Researcher: A proline sits among aromatic residues on a loop of our target, a Cupin 2 conserved barrel domain protein from Thermodesulfobacteriota. The binder is a nanobody.

Target: MTSEEFPILAANGTIETTTDSIQCSNLDWNPHPAFEGVYLKHLITGDKTAGQLSCHIVRIDPGCTLETHIHENQWELHEIIGGNGDASLADKSTPYHPGKSAVIPQGKEHSVKAGPEGLTLLAKFFPALI

Starting nanobody: QVQLVESGGGLVQAGGSLRLSCAASGLTPDIVIHAWFRRAPGKEREFVAAINLRLGSLYYADSVKGRFTISRDHAKNTVSLQMNSLRPEDTAVYYCAAMKKRKRPGFHDEDKYDYWGQGTRVTVSA

A model of the two together, with the target as the first chain:
């Protein structure tokens, strides 16, 4: 499996719960409401988890930025699954590449800029974002 | 018809606080961002803060980070701006705005906003 294959597998795989199965290929890619070149696939939403967590694929086009923002009520986990980029996490800058993970406490500013190849990550929220 | 009405402006001494409110009516499901902008005397209108109605994400201009807090009350269809540690340079008319879903969004770009209130004046004395 190459780094190019894993984002495709994540976007088109199967999510199992104790009661049903979700085919991720049937889920839509949604343009981010605030940031150009950023797209979201909502893999797991709060309605499946009693509001305890949500999970989304974030795809950022080359050179585009998930600009600085805050989630007031959620802790966030980033898991990079494809491409390259850089993140600002509160006062800290760090490269993003496949295999990198980052924890963002609620209320902390963060931003993510995709490099020339773009960037794909899983974003998990506790409690659910949507 | 979407209507936005600001309230809560006034005169306050430096270091003080004010809370602005934006009452919204006629909202449609395609409205995705509420924001506050301000226009100081002799200056262009500038972005202050925004809230993403779908994702709950908050955005702030650098000049207000740590001092201002944007929030939303879903039940009352209001968006508020709590302004703490006010400075004379915060003196401005403050405007509430709303943006519909767009292919090319830009929460800090006033030209992207579809609906505007009439504004509420905030004066911060030295």
């Amino acid at each position: 499996m190459t780094s190019e294959e894993f984002p495709i597998l994540a976007a088109n795989g199967t999510i199992e719960t104790t009661t049903d199965s979700i085919q991720c290929s049937n889920l839509d890619w949604n343009p981010h409401p605030a940031f150009e070149g950023v797209y979201l696939k909502h893999l797991i939403t709060g309605d499946k988890t009693a509001g305890q967590l949500s999970c989304h694929i974030v795809r950022i086009d080359p050179g585009c930025t998930l600009e600085t923002h805050i989630h007031e009520n959620q802790w966030e986990l980033h898991e990079i699954i494809g491409g390259n980029g850089d993140a600002s996490l509160a006062d800290k800058s760090t490269p993003y590449h496949p295999g990198k993970s980052a924890v963002i406490p609620q209320g902390k500013e963060h931003s993510v800029k995709a490099g020339p190849e773009g960037l794909t990550l899983l974003a998990k929220f506790f409690p659910a974002l949507i | 018809q979407v209507q936005l009405v600001e309230s809560g402006g006034g005169l306050v001494q430096a270091g003080g606080s004010l809370r602005l409110s934006c009452a919204a009516s006629g909202l449609t499901p395609d409205i995705v961002i509420h924001a506050w902008f301000r226009r100081a005397p002799g200056k262009e209108r500038e972005f202050v803060a925004a809230i993403n109605l779908r994702l709950g994400s908050l955005y702030y201009a650098d000049s207000v980070k740590g001092r201002f807090t944007i929030s939303r009350d879903h039940a009352k269809n209001t968006v508020s701006l709590q302004m703490n540690s006010l400075r004379p340079e915060d003196t401005a008319v403050y405007y509430c705005a709303a943006m519909k879903k767009r292919k090319r969004p830009g929460f800090h770009d006033e030209d992207k906003y579809d609906y505007w209130g009439q504004g509420t004046r905030v004066t911060v004395s030295a």

How do they meet?

Modeller: That proline is Pro33, and all three CDRs reach it. CDR2 and nearby framework also lie along the target's His69 to Glu72 stretch. Numbering is sequential along each chain, with no antibody scheme. Structures and outcomes are computed rather than measured, each effect coming from a comparison of predicted interfaces.

Researcher: Does G106N give the target a stronger partner than the starting design?

Modeller: No, a weaker one is predicted. Gly106 in CDR3 only grazes the target's Ala34, and the asparagine variant cannot be placed reliably, so contacts don't explain the loss.

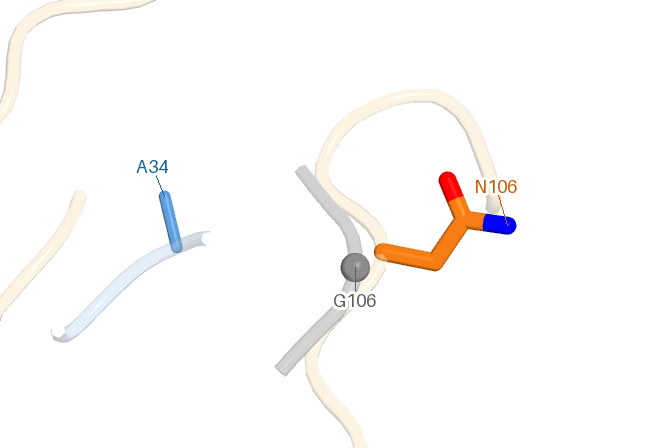
G106N beside target Ala34, with the old side chain gray, the new one orange and target residues blue. Only one of the repeated predictions is pictured each time, with dashes for its possible hydrogen bonds; some don't hold up in repeat predictions, and the text doesn't count them.

Researcher: How does G56W alter the interaction?

Modeller: The predicted interaction is diminished. Gly56 in CDR2 brushes the target's Ile70, while the tryptophan design's position is uncertain. The loop may need glycine's small size or backbone freedom.

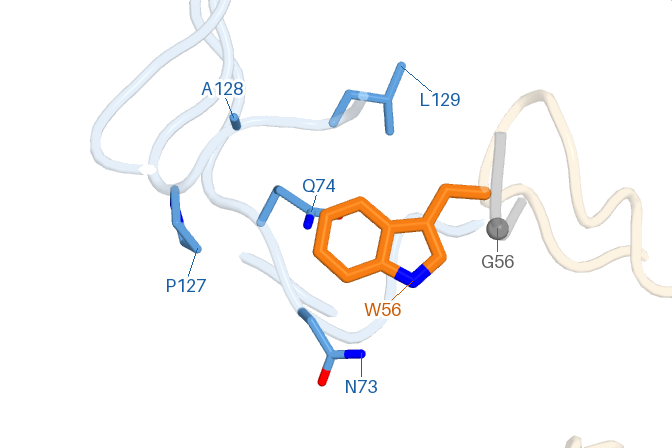
G56W laid onto the earlier design's pose, with target Asn73, Gln74 and Leu129.

Researcher: What does N52Y do to complex formation?

Modeller: Complex formation is predicted to be disfavoured. Asn52 in CDR2 rests against the target's Pro33. Tyrosine yields no dependable structure, but its ring may be too bulky there.

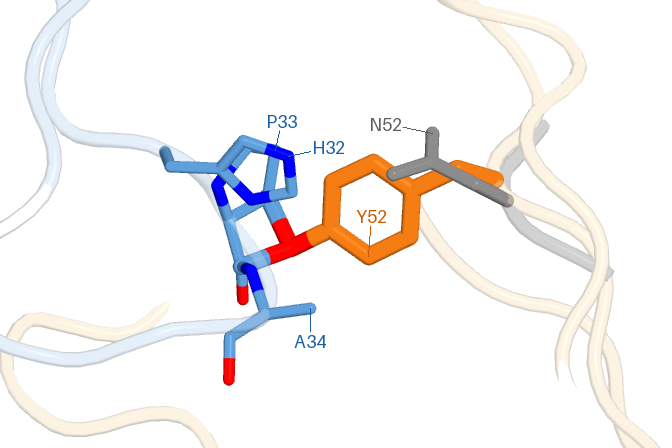
N52Y with target His32, Pro33 and Ala34.

Researcher: Does L58V make a stronger partner?

Modeller: No, the modelled partner is weaker. Leu58 in CDR2 makes a backbone hydrogen bond with the target's Ile70 and leans on its Glu72. Valine's contacts are unresolved; being shorter and branched nearer the backbone, it may disturb either interaction.

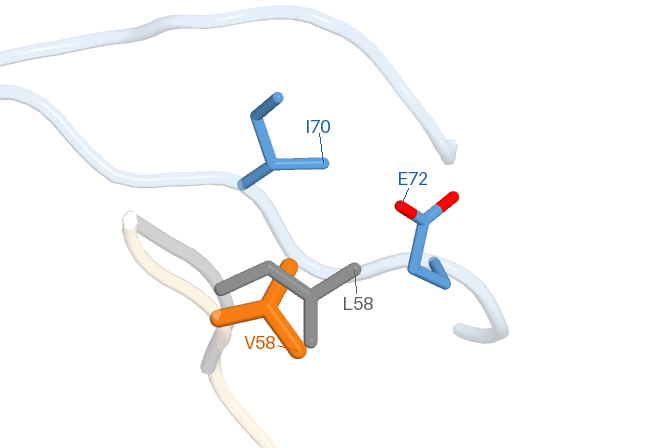
L58V with target Ile70 and Glu72.

Researcher: How does N52P change the interaction?

Modeller: It is diminished in the prediction, and whether the binder's position 52 still meets target Pro33 is unclear. Proline restricts the backbone and lacks an amide hydrogen, so it may distort CDR2. Like tyrosine, it also removes asparagine's side-chain amide.

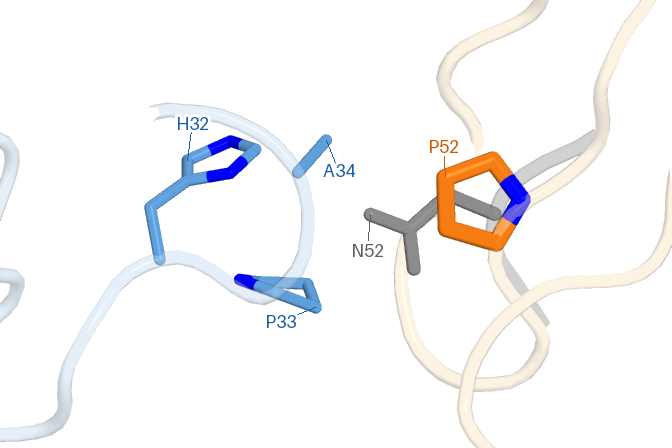
N52P with target His32, Pro33 and Ala34.

Researcher: What is the outlook for complex formation with P105H?

Modeller: It is expected to be disfavoured. Pro105 in CDR3 lies along the target's loop from Pro33 to Glu36. Histidine leaves no trustworthy arrangement, perhaps because proline's rigid ring shapes that close fit.

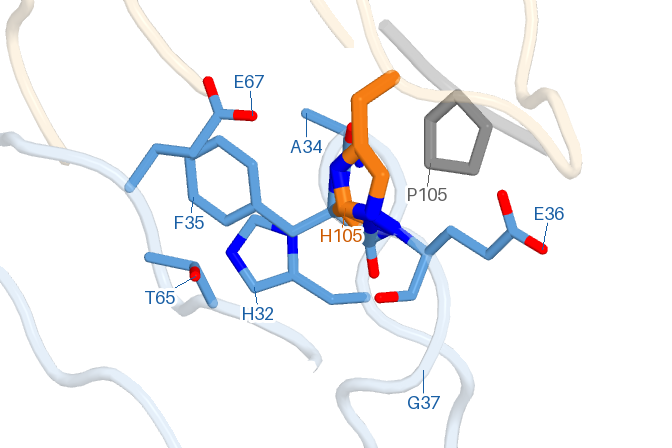
P105H with target residues including Ala34, Phe35 and Glu36.

Researcher: Does the target get a stronger partner from L55V?

Modeller: No, a weaker one, as computed. Leu55 in CDR2 touches the target's His32, Pro33 and Leu129. The variant's placement is doubtful, though valine may be too short to span them.

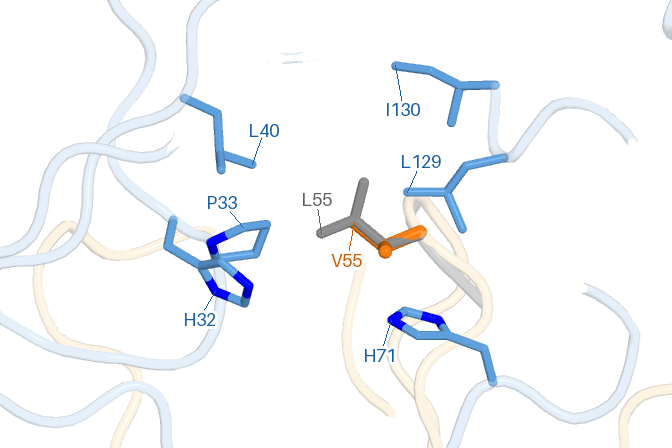
L55V laid onto the earlier design's pose, with target His32, Pro33, Leu40 and Leu129.

Researcher: What happens to the interaction with H108F?

Modeller: The modelled interaction is diminished. His108 in CDR3 hydrogen-bonds to the target's Glu67, which a phenylalanine side chain cannot do. That is a plausible cause, although the new contacts are undetermined.

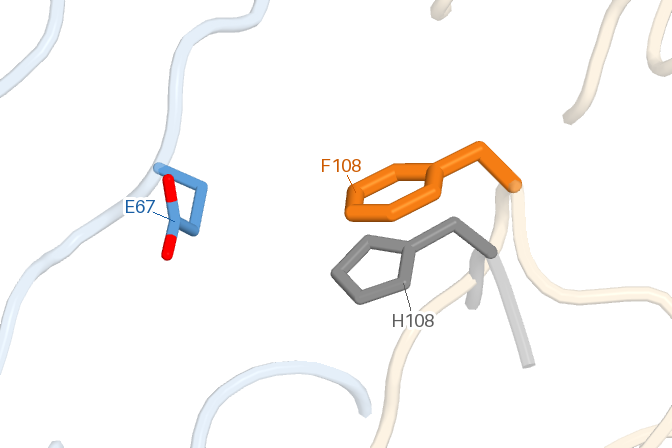
H108F with target Glu67.

Researcher: How does R54I affect complex formation?

Modeller: It is predicted to be strongly favoured, and this replaces the start as the best design so far. Arg54 in CDR2 only skims the target's Pro33 and Ile130. Isoleucine settles against Pro33, and the binder's neighbouring Leu55 gains contact with target Leu40. A compact hydrocarbon side chain probably suits this nonpolar patch better than a long, charged one.

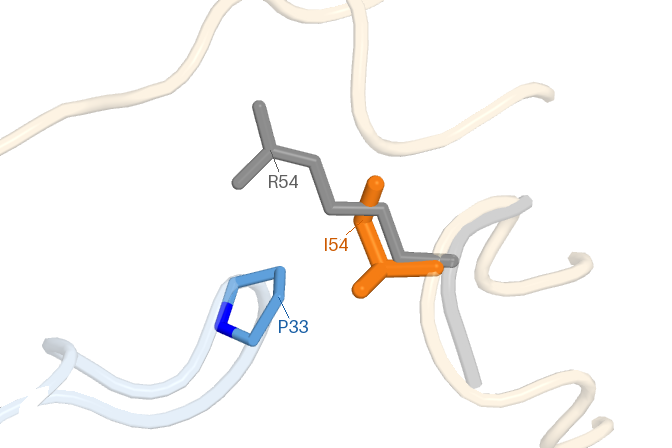
R54I with target Pro33.

Researcher: With R54I kept, does L58H make a stronger partner?

Modeller: No, a much weaker one is predicted. The binder's Leu58 meets target Ile70 and Glu72, whereas the histidine design has no reliable placement. Since valine also loses, leucine's particular shape may support the backbone pairing.

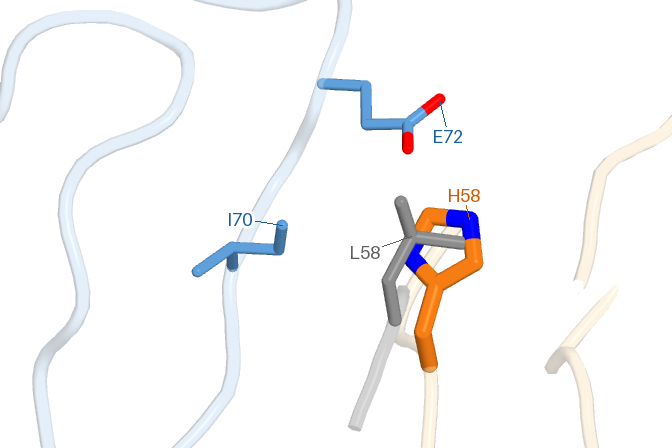
L58H with target Ile70 and Glu72.

Researcher: How does H108F alter the interaction alongside R54I?

Modeller: The computed interaction is greatly diminished. The geometry is again uncertain, and the mutation again removes the binder's side-chain hydrogen bond to target Glu67. A nonpolar ring may sit poorly beside that carboxylate.

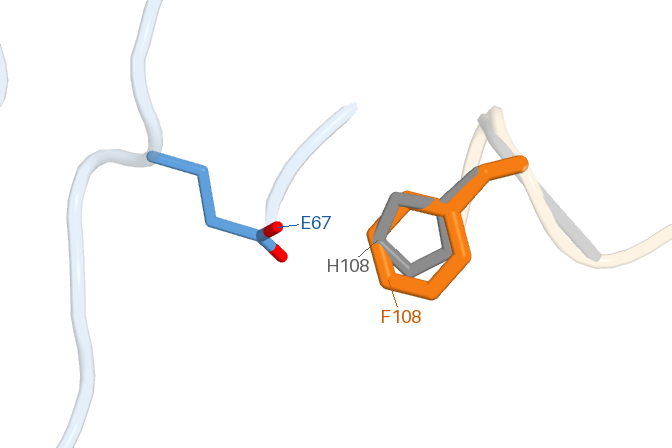
H108F laid onto the earlier design's pose, with target Glu67.

Researcher: What does G106N do to complex formation alongside R54I?

Modeller: It is predicted to be favoured, so G106N joins R54I in the best design so far. The binder's Asn106 only brushes target Ala34, as glycine does, leaving the gain unexplained. The same mutation loses in the starting design, so its effect depends on the surrounding sequence.

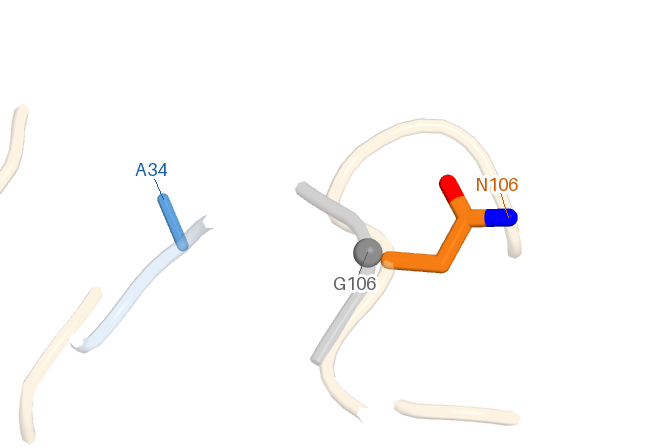
G106N with target Ala34.

Researcher: Does adding F107A give a stronger partner?

Modeller: Yes, a stronger one is predicted, and the mutation is kept. Phe107 in CDR3 rests on the target's Phe35. Alanine retains that contact and adds packing and a backbone hydrogen bond with target Ala34. The binder's Pro105 and Asn106 gain backbone hydrogen bonds with target Glu36 and Ala34 respectively, and its Ile33 reaches target Pro33.

In exchange, the binder's Leu55 leaves target Leu40, and its His108 loses the hydrogen bond to target Glu67, which therefore seems dispensable. Removing the bulky ring probably lets the backbones approach closely enough to pair.

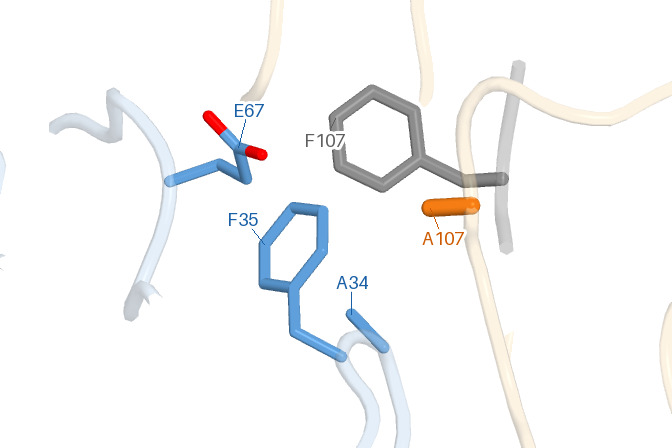
F107A with target Ala34, Phe35 and Glu67.

Researcher: How does S57N change the interaction?

Modeller: The predicted interaction is diminished relative to the best design so far. Ser57 in CDR2 lies against the target's His69; asparagine keeps that contact and adds a hydrogen bond to target His71. These contacts don't account for the loss, and an added hydrogen bond is no guarantee of improvement.

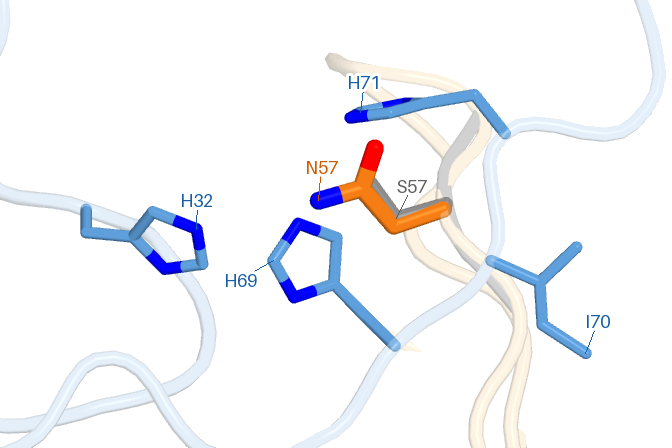
S57N with target His69, Ile70 and His71.

Researcher: What is the effect of V32F on complex formation?

Modeller: It is expected to be strongly disfavoured. The binder's Val32 in CDR1 sits against target Pro33. The phenylalanine design cannot be positioned with confidence, but its larger side chain may crowd that loop.

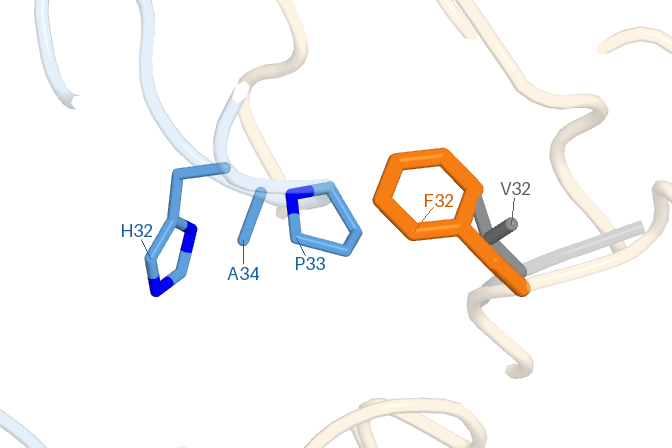
V32F laid onto the earlier design's pose, with target His32, Pro33 and Ala34.

Researcher: Which design is best overall?

Modeller: The one carrying R54I, G106N and F107A. It ranks far above the start, with a confidently predicted interface.

Its sequence: QVQLVESGGGLVQAGGSLRLSCAASGLTPDIVIHAWFRRAPGKEREFVAAINLILGSLYYADSVKGRFTISRDHAKNTVSLQMNSLRPEDTAVYYCAAMKKRKRPNAHDEDKYDYWGQGTRVTVSA

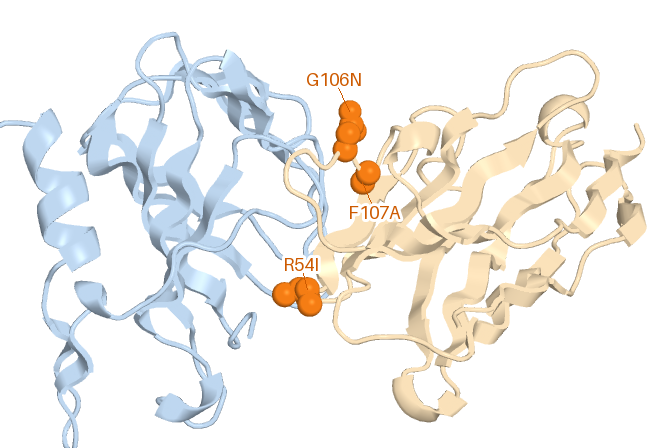
The whole final complex, with the target pale blue, the binder pale orange and side chains differing from the start as orange spheres.

Researcher: What does this target want from a binder?

Modeller: The predictions favour surrounding target Pro33 with modestly sized, mostly nonpolar side chains: the binder's Val32, Ile33, Asn52 and especially Ile54, with Leu55 against target His32 and Leu129. In CDR3 they favour rigid Pro105, Asn106 once Ile54 is present, and small Ala107, all pairing through their backbones with the target's Ala34 to Glu36 stretch. Polar His108 is preferred to phenylalanine beside target Glu67.

Along the target's His69 loop, they favour the binder's small Ser57 and aliphatic Leu58. The binder's Tyr59 and Tyr60 add packing, and its Lys65 and Arg104 form salt bridges with target Glu109 and Glu36, though no mutation tests these. The predictions argue against arginine at binder position 54, the aromatic rings tried at 32, 52, 56, 105 and 107, proline at 52, and shortening Leu55 or Leu58.